# Side-chain swaps in a minibinder against a Myxococcia RNA 2',3'-cyclic phosphodiesterase

Target sequence: MDANWFIAFPMQMRHFHLRPVPPARVRVFAASDLHITLGFLGAVQESDARKAWDQIEKVASFRQVQGSFSGVEPLGHPRKPSALAAMVETGRDALSEMIAEARAPLLRAAGAREDSRPPLPHVTLARIQRRARAEERREALRWARSIDLRGVTFAAAAVALYTWSENRQERLFQIVERYELDG

Starting binder, 64 residues: MRNELFEEVEDDYEDYKKAGGVGGYLAFSDLRDYLEWYLNEVLNEEPDPELYNEFYEAYEEAFR

Backbone model:
């Protein structure tokens, strides 16, 4: 009965309104679940996750980032995409630099497996249910393309230690620790 | 005798390698990294914890 742990930037998004009604096979995230992942610790013990968190001020020169999004894109398996994610445009390089600097030492401190993937800053807005048929996936992708992110901005103003919430039907995650970034 | 989702995701890895992925998702070194990504990102965002737990048990058994 292990919970997952991860470190991420909680999203402060402005002018974001998800107006189009999602298709039945699409699950939209609660506002409190929106984040840009810095590093996945996985199903480690809480004490191990806290070992990583104890290093948060040492692993990188974090700073506040203001930014924008280029659009919503599917992520994951190219034939069975599941995540529908807002891709960072303005602020992408700054976030990528901070992730590239911090991720490896945080994962090592937690005893988590390495993650050598290039940083890809994004905010997952929704997921396509795994049992969706091909037609339902096409409908989900049309819905995702209809989301207008023009004028939407975000601030990455904190890093936080996340784990699972108790009532995951209401929201997926809870913040256990938070570190406010300097401007 | 086996977890159906775990086997499905295992089979998907071979297809993923041939088809390619978006951005950094092509950077998986091996099957274990792909399965761990599925746990850490995909099942991490499923509300039903039983789905994660059953997959995780199969994952641990496979890489004990």
């Amino acid at each position: 009965m292990d919970a997952n742990w991860f470190i991420a930037f909680p999203m402060q998004m402005r002018h974001f309104h998800l107006r189009p009604v999602p298709p039945a096979r699409v699950r939209v995230f609660a506002a409190s679940d929106l984040h840009i992942t810095l590093g996945f610790l996985g199903a480690v013990q809480e004490s191990d996750a806290r070992k990583a968190w104890d290093q948060i001020e040492k692993v990188a020169s974090f700073r506040q980032v203001q930014g924008s999004f280029s659009g919503v894109e599917p992520l994951g398996h190219p034939r069975k995409p599941s995540a529908l994610a807002a891709m960072v445009e303005t602020g992408r390089d700054a976030l990528s630099e901070m992730i590239a600097e911090a991720r490896a030492p945080l994962l090592r401190a937690a005893g988590a497996r390495e993650d050598s993937r290039p940083p890809l800053p994004h905010v997952t807005l929704a997921r396509i249910q795994r049992r969706a048929r091909a037609e339902e996936r096409r409908e989900a992708l049309r819905w995702a393309r209809s989301i207008d992110l023009r004028g939407v901005t975000f601030a990455a103003a904190a890093v936080a230690l996340y784990t699972w919430s108790e009532n995951r039907q209401e929201r997926l995650f809870q913040i256990v620790e938070r570190y406010e970034l300097d401007g | 005798m086996r977890n159906e989702l775990f086997e499905e995701v295992e089979d998907d890895y071979e297809d993923y390698k041939k088809a390619g992925g978006v951005g950094g998702y092509l950077a998986f070194s091996d099957l274990r990294d792909y399965l761990e990504w599925y746990l850490n990102e995909v099942l991490n965002e499923e509300p039903d914890p039983e789905l994660y737990n059953e997959f995780y048990e199969a994952y641990e058994e496979a890489f004990r």

The site on the phosphodiesterase combined strand residues, including Arg27, Phe40, Arg127 and Trp164, with loops bearing Asn4, His77, Lys80, Arg113, Arg117 and Arg168. The binder met it with three helices and their connecting loops. All structures and outcomes were computed, and none was measured. Each variant carried swaps in the binder and was compared with the parent, the best design up to that point.

## 1. L5I + D12P + D33G + Y56H

Predicted affinity fell far below the parent's. No reliable pose emerged. In helix 1, Asp12 had paired with target Lys80 and hydrogen-bonded to target His77, while Asp33 in helix 2 had paired with target Arg113. Proline and glycine removed those charges and may have destabilized both helices.

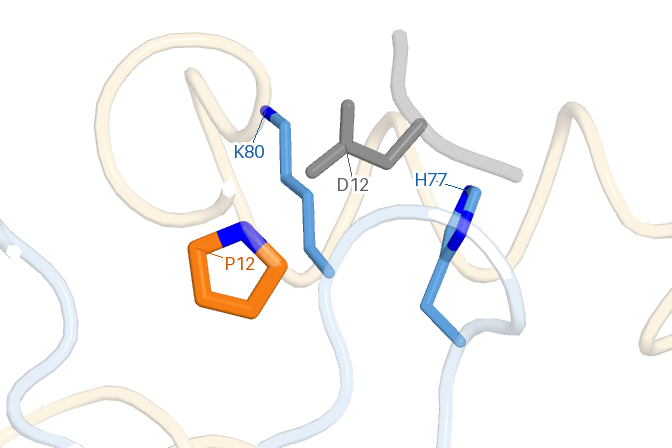
D12P overlaid on the parent's pose near target His77 and Lys80, with the old side chain gray, the new one orange and target residues blue. These views use one predicted model apiece and draw its polar contacts as dashes; a bond that most other predictions lack is treated as absent in the text.

## 2. N44F + E46V + P47A

Modelled binding went down sharply. Phe44 in helix 2 gained packing but gave up asparagine's hydrogen bonds to target Asn4 and Trp164. In the following loop, Val46 kept the backbone bond to target Arg168, but Ala47 lost proline's contact with target Arg27 and Leu172.

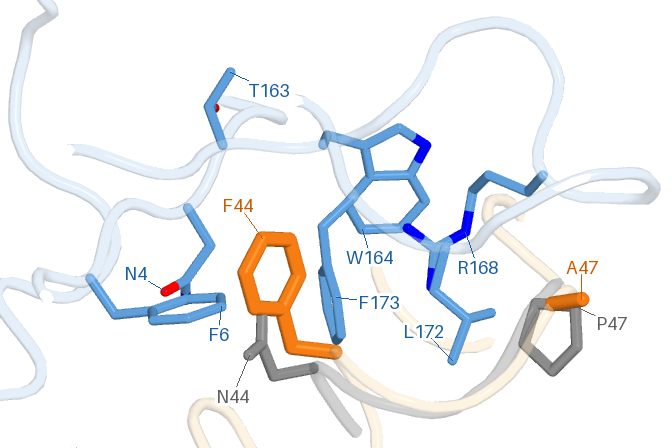
N44F and P47A among target Asn4, Trp164, Arg168 and Leu172.

## 3. D12E + V22K + Y25L + E45D

These swaps left the binder about as sticky in the model, and the parent stayed. Glu12 kept its salt bridge to target Lys80 and added target Arg130. The shorter Asp45 in helix 2 still paired with target Arg127 but lost target Arg27 and Leu172. Both positions apparently accepted either acid.

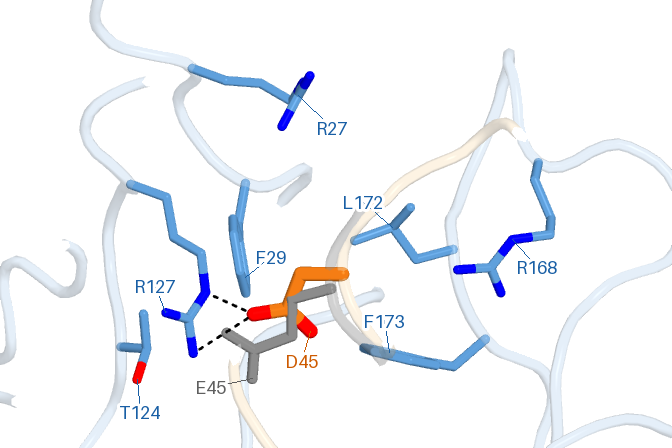
E45D near target Arg27, Phe29 and Arg127.

## 4. G20S + F28L + N40D + E45R

With these installed, the binder was predicted to be far inferior. Its placement was uncertain. Arg45 put a positive charge where glutamate had paired with target Arg127, inviting repulsion, and Asp40 charged a position that had rested against target Phe40.

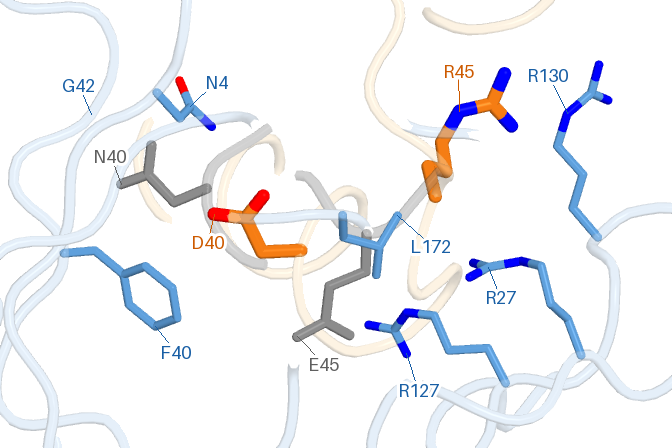
E45R and N40D overlaid on the parent's pose near target Phe40 and Arg127.

## 5. L39N + E41I + Y59D

The variant looked like a much weaker binder in the prediction. It found no dependable pose. Glu41 in helix 2 had lain against target Phe40 and formed a salt bridge with target Arg117, a pairing isoleucine could not supply.

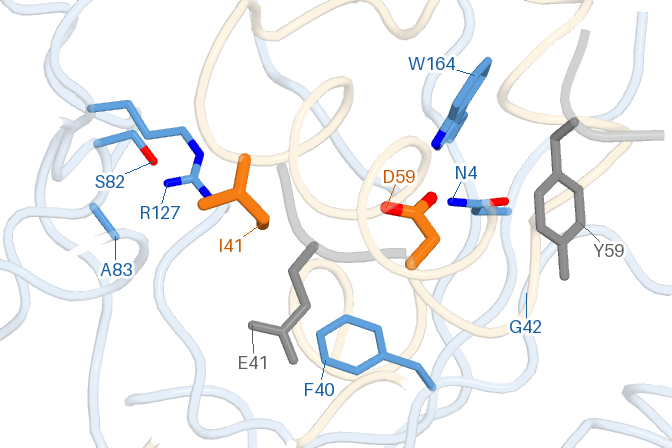
E41I and Y59D overlaid on the parent's pose near target Phe40 and Arg127.

## 6. R32Q + P47H + N53L

Computed affinity was greatly diminished. The complex could not be placed with confidence. Gln32 removed a like-charge approach to target Arg113, which might have been expected to help. However, His47 replaced the rigid proline nestled against target Arg27, Arg168 and Leu172, possibly loosening that loop.

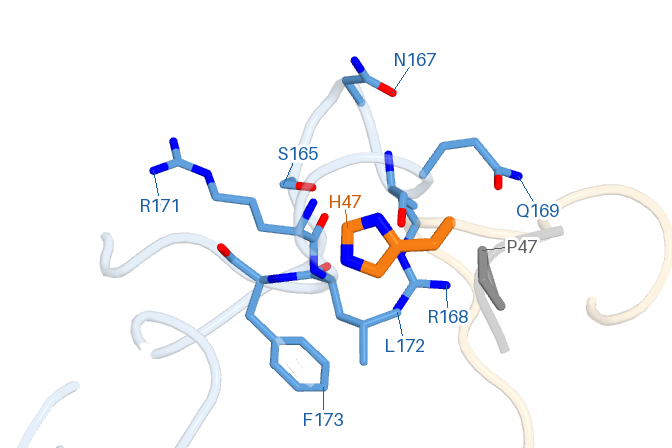
P47H overlaid on the parent's pose near target Arg168 and Leu172.

## 7. D15Q + V22I + A27Y + E45V

Predicted binding dropped steeply. No trustworthy pose remained. The parent had used Asp15 in helix 1 to pair with target Arg79, and Glu45 to pair with target Arg127. Neutralizing both probably suited this basic surface poorly.

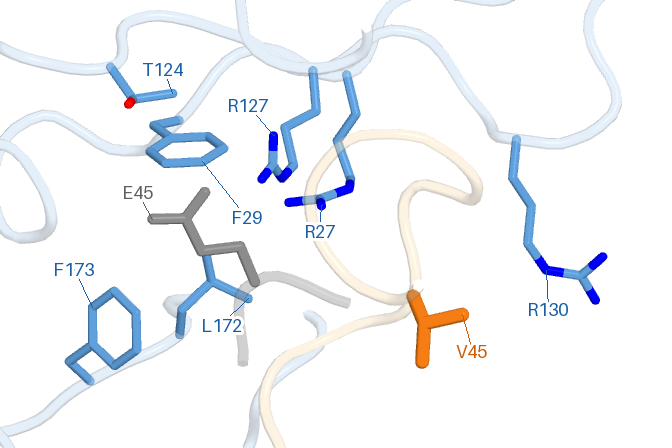
E45V overlaid on the parent's pose near target Phe29 and Arg127.

## 8. E36D + N40I + E41L + E45A

This set made the modelled binder far less sticky. Docking was unresolved. Asp36 kept the charge that had faced target Arg113, but the other swaps turned helix 2 hydrophobic where Glu41 and Glu45 had met target Arg117 and Arg127.

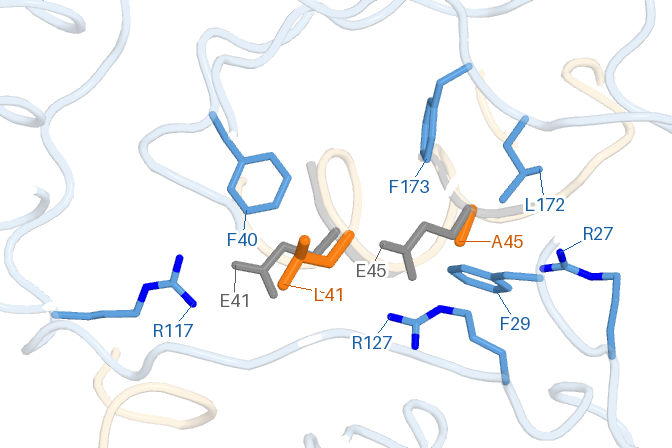
E45A and E41L overlaid on the parent's pose near target Phe40, Arg117 and Arg127.

## 9. D30E + R32D + E41L

The resulting binder was computed to be much poorer. It adopted a different pose, in which Leu41 lay against target Arg113 instead of target Phe40, Arg117 and Arg127. Asp32, though opposite in charge to that Arg113, made no lasting contact.

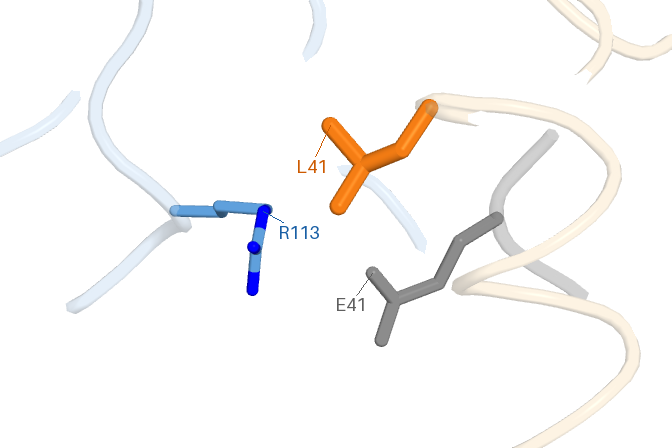
E41L near target Arg113, with the old binder overlaid on the new pose.

## 10. F28W + E45D + N53H

The variant was predicted to bind more strongly and became the parent. Loop residue Trp28 traded phenylalanine's packing on target Arg117 for light contact spread over that residue and target Gly76, His77 and Pro78. Asp45 held target Arg127, and His53, like the asparagine before it, touched target Met1. Binder Tyr34 gained target His77, while binder Asp33 lost target Arg113. Broader aromatic contact may have helped, but no swap was isolated.

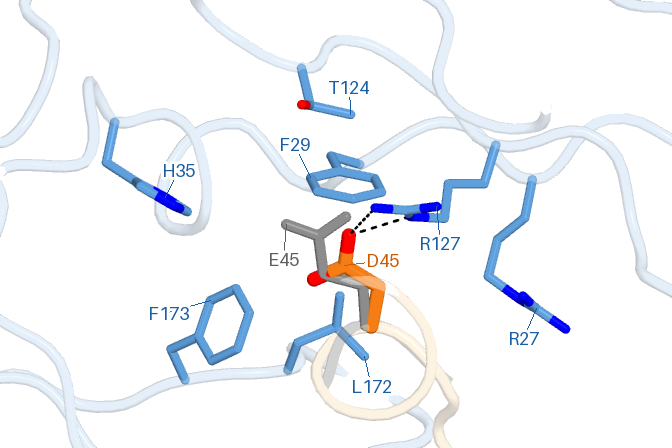
E45D near target Phe29, Arg127 and Leu172.

## 11. L5V + D12E + Y52F

Predicted affinity was retained, and the parent was kept. Val5 still touched target Arg130, and Glu12 again bridged target Lys80 and Arg130. Phe52 in helix 3 lost the hydrogen bond to target Asn4 but preserved the packing, suggesting that the hydroxyl was dispensable here.

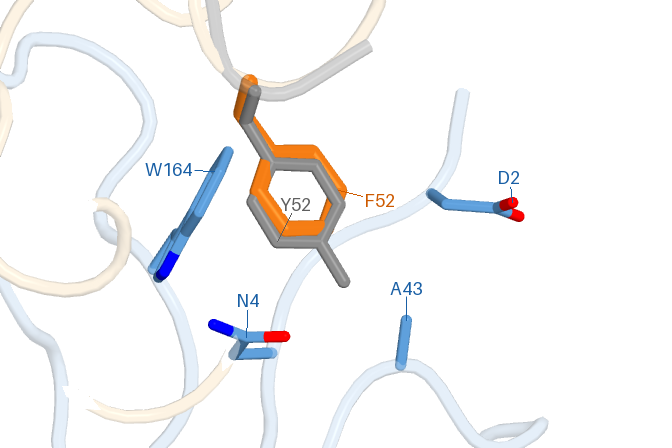
Y52F near target Asn4, Ala43 and Trp164.

## 12. Y34F + P47E + P49L

Modelled binding went far down. No convincing pose was found. Both Pro47 and Pro49, which had touched target Trp164 from helix 3, were gone. Glu47 offered charge to the nearby target arginines, but proline's shape may have mattered more.

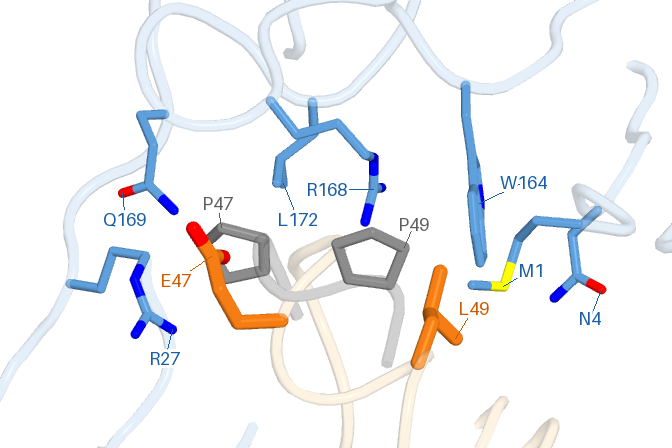
P47E and P49L overlaid on the parent's pose near target Arg27, Trp164 and Arg168.

## 13. A27P + E36R + D45S

These swaps rendered the binder much less sticky in the prediction. Arg36 hydrogen-bonded to the backbone of target Glu114 but forfeited the salt bridge to target Arg113. Ser45 reduced the salt bridge with target Arg127 to a hydrogen bond. Hydrogen bonds seemed poor substitutes for charge pairing here.

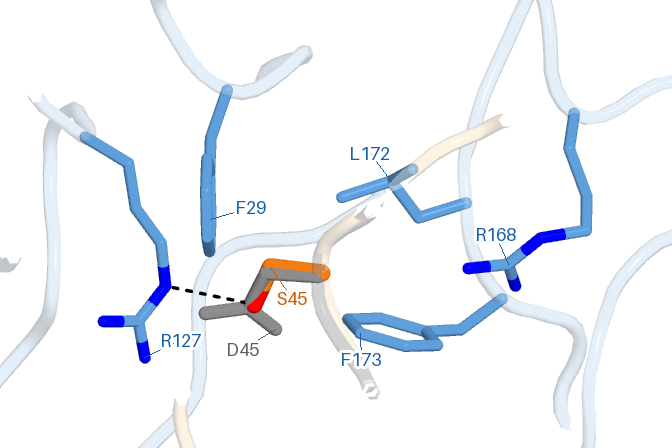
D45S near target Phe29 and Arg127.

## 14. G23S + E36D + E41S + P47D

With this set, the binder was expected to be far inferior. Its pose was unreliable. Serine offered little to replace Glu41's packing against target Phe40, and Asp47 again removed the proline beside target Arg168 and Leu172.

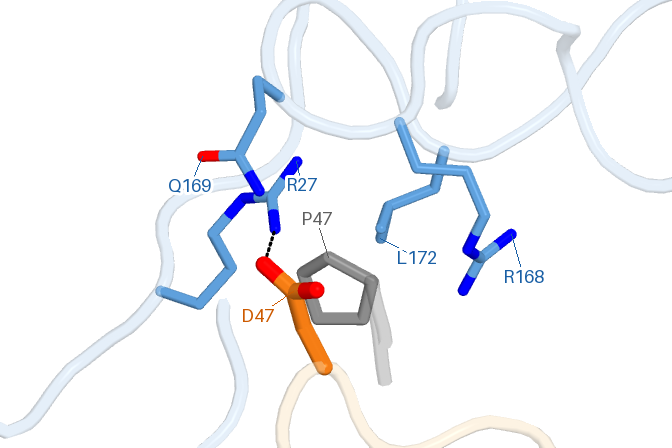
P47D near target Arg27, Arg168 and Leu172.

## 15. Y34V + Y38K + L43Y

The modelled variant appeared a much weaker binder. Tyr43 gained packing and a hydrogen bond with target Arg130, but Val34 lost target His77, Lys38 made no persistent contact, and binder Leu5 left that Arg130. Removing two tyrosines from helix 2 may also have disturbed the binder's own packing.

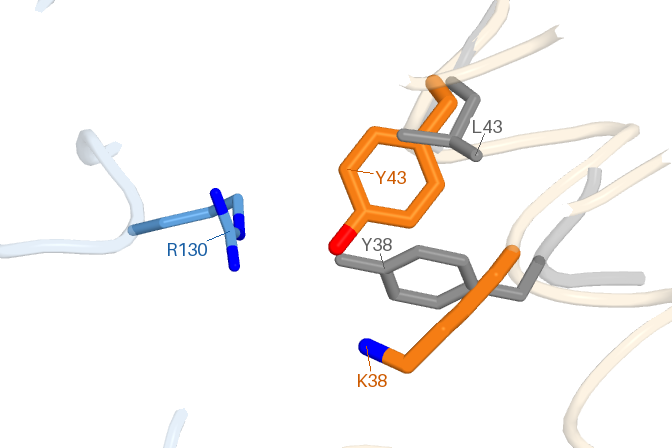
L43Y and Y38K near target Arg130.

## 16. K18A + A27K + E36D + W37Y

Predicted affinity improved, and this variant became the parent. Asp36 preserved the salt bridge to target Arg113. Tyr37 only brushed target Gly76 and Arg117, where tryptophan had packed, while binder Trp28 settled against target His77. The smaller ring may have made room, though the contacts did not clearly explain the gain. Ala18 stayed off the interface, and Lys27 merely grazed target Arg117.

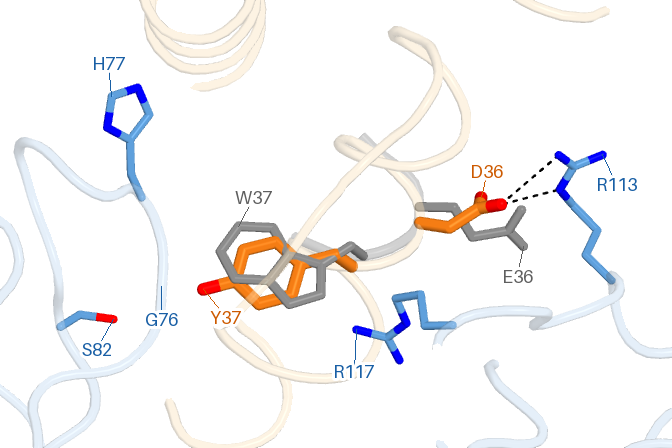
W37Y and E36D near target Gly76, His77, Arg113 and Arg117.

## 17. E41M + N44Y + Y56N

Computed binding went down. Met41 kept target Phe40 and the backbone bond to target Arg127, but lost the salt bridge to target Arg117. Tyr44 reached target His35 at the expense of target Asn4, and Asn56 in helix 3 lost target Ala43. The new contacts apparently did not compensate.

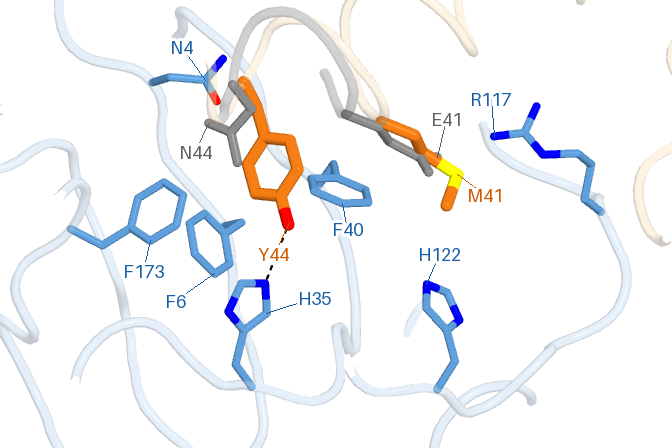
N44Y and E41M near target Asn4, His35, Phe40 and Arg117.

## What this target wants from a binder

The best design was variant 16, carrying K18A + A27K + F28W + E36D + W37Y + E45D + N53H. It had a confidently modelled interface and was predicted to bind better than the start.

Final sequence: MRNELFEEVEDDYEDYKAAGGVGGYLKWSDLRDYLDYYLNEVLNDEPDPELYHEFYEAYEEAFR

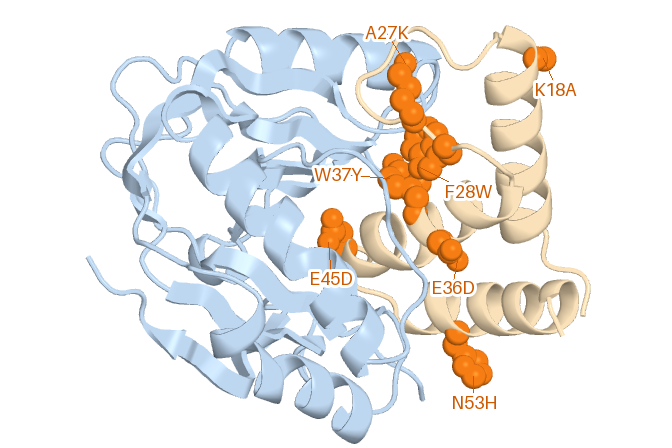
The final complex, with the target pale blue, the binder pale orange and side chains that differ from the start as orange spheres.

Since swaps always came in groups, preferences at single positions remained inferences. The predictions favored binder acids facing the target's basic residues: Asp or Glu at 45 for Arg127, at 36 for Arg113 and at 12 for Lys80, and Glu at 41 for Arg117 and packing on Phe40. Binder Glu8 and Asp15 added salt bridges to target Lys80 and Arg79.

They also favored a small polar Asn44 in the binder, hydrogen-bonded to target Asn4 and Trp164, and Pro47 against target Arg27, Arg168 and Leu172. Binder aromatics at 16, 25, 28 and 34 covered the target stretch from Glu73 to Pro78, while position 52 accepted Tyr or Phe beside target Trp164.

The changes to avoid, by these predictions, were removing the acid at binder position 41 or 45, reversing the charge at 36, putting a bulky ring at 44, and replacing Pro47, even with an acid.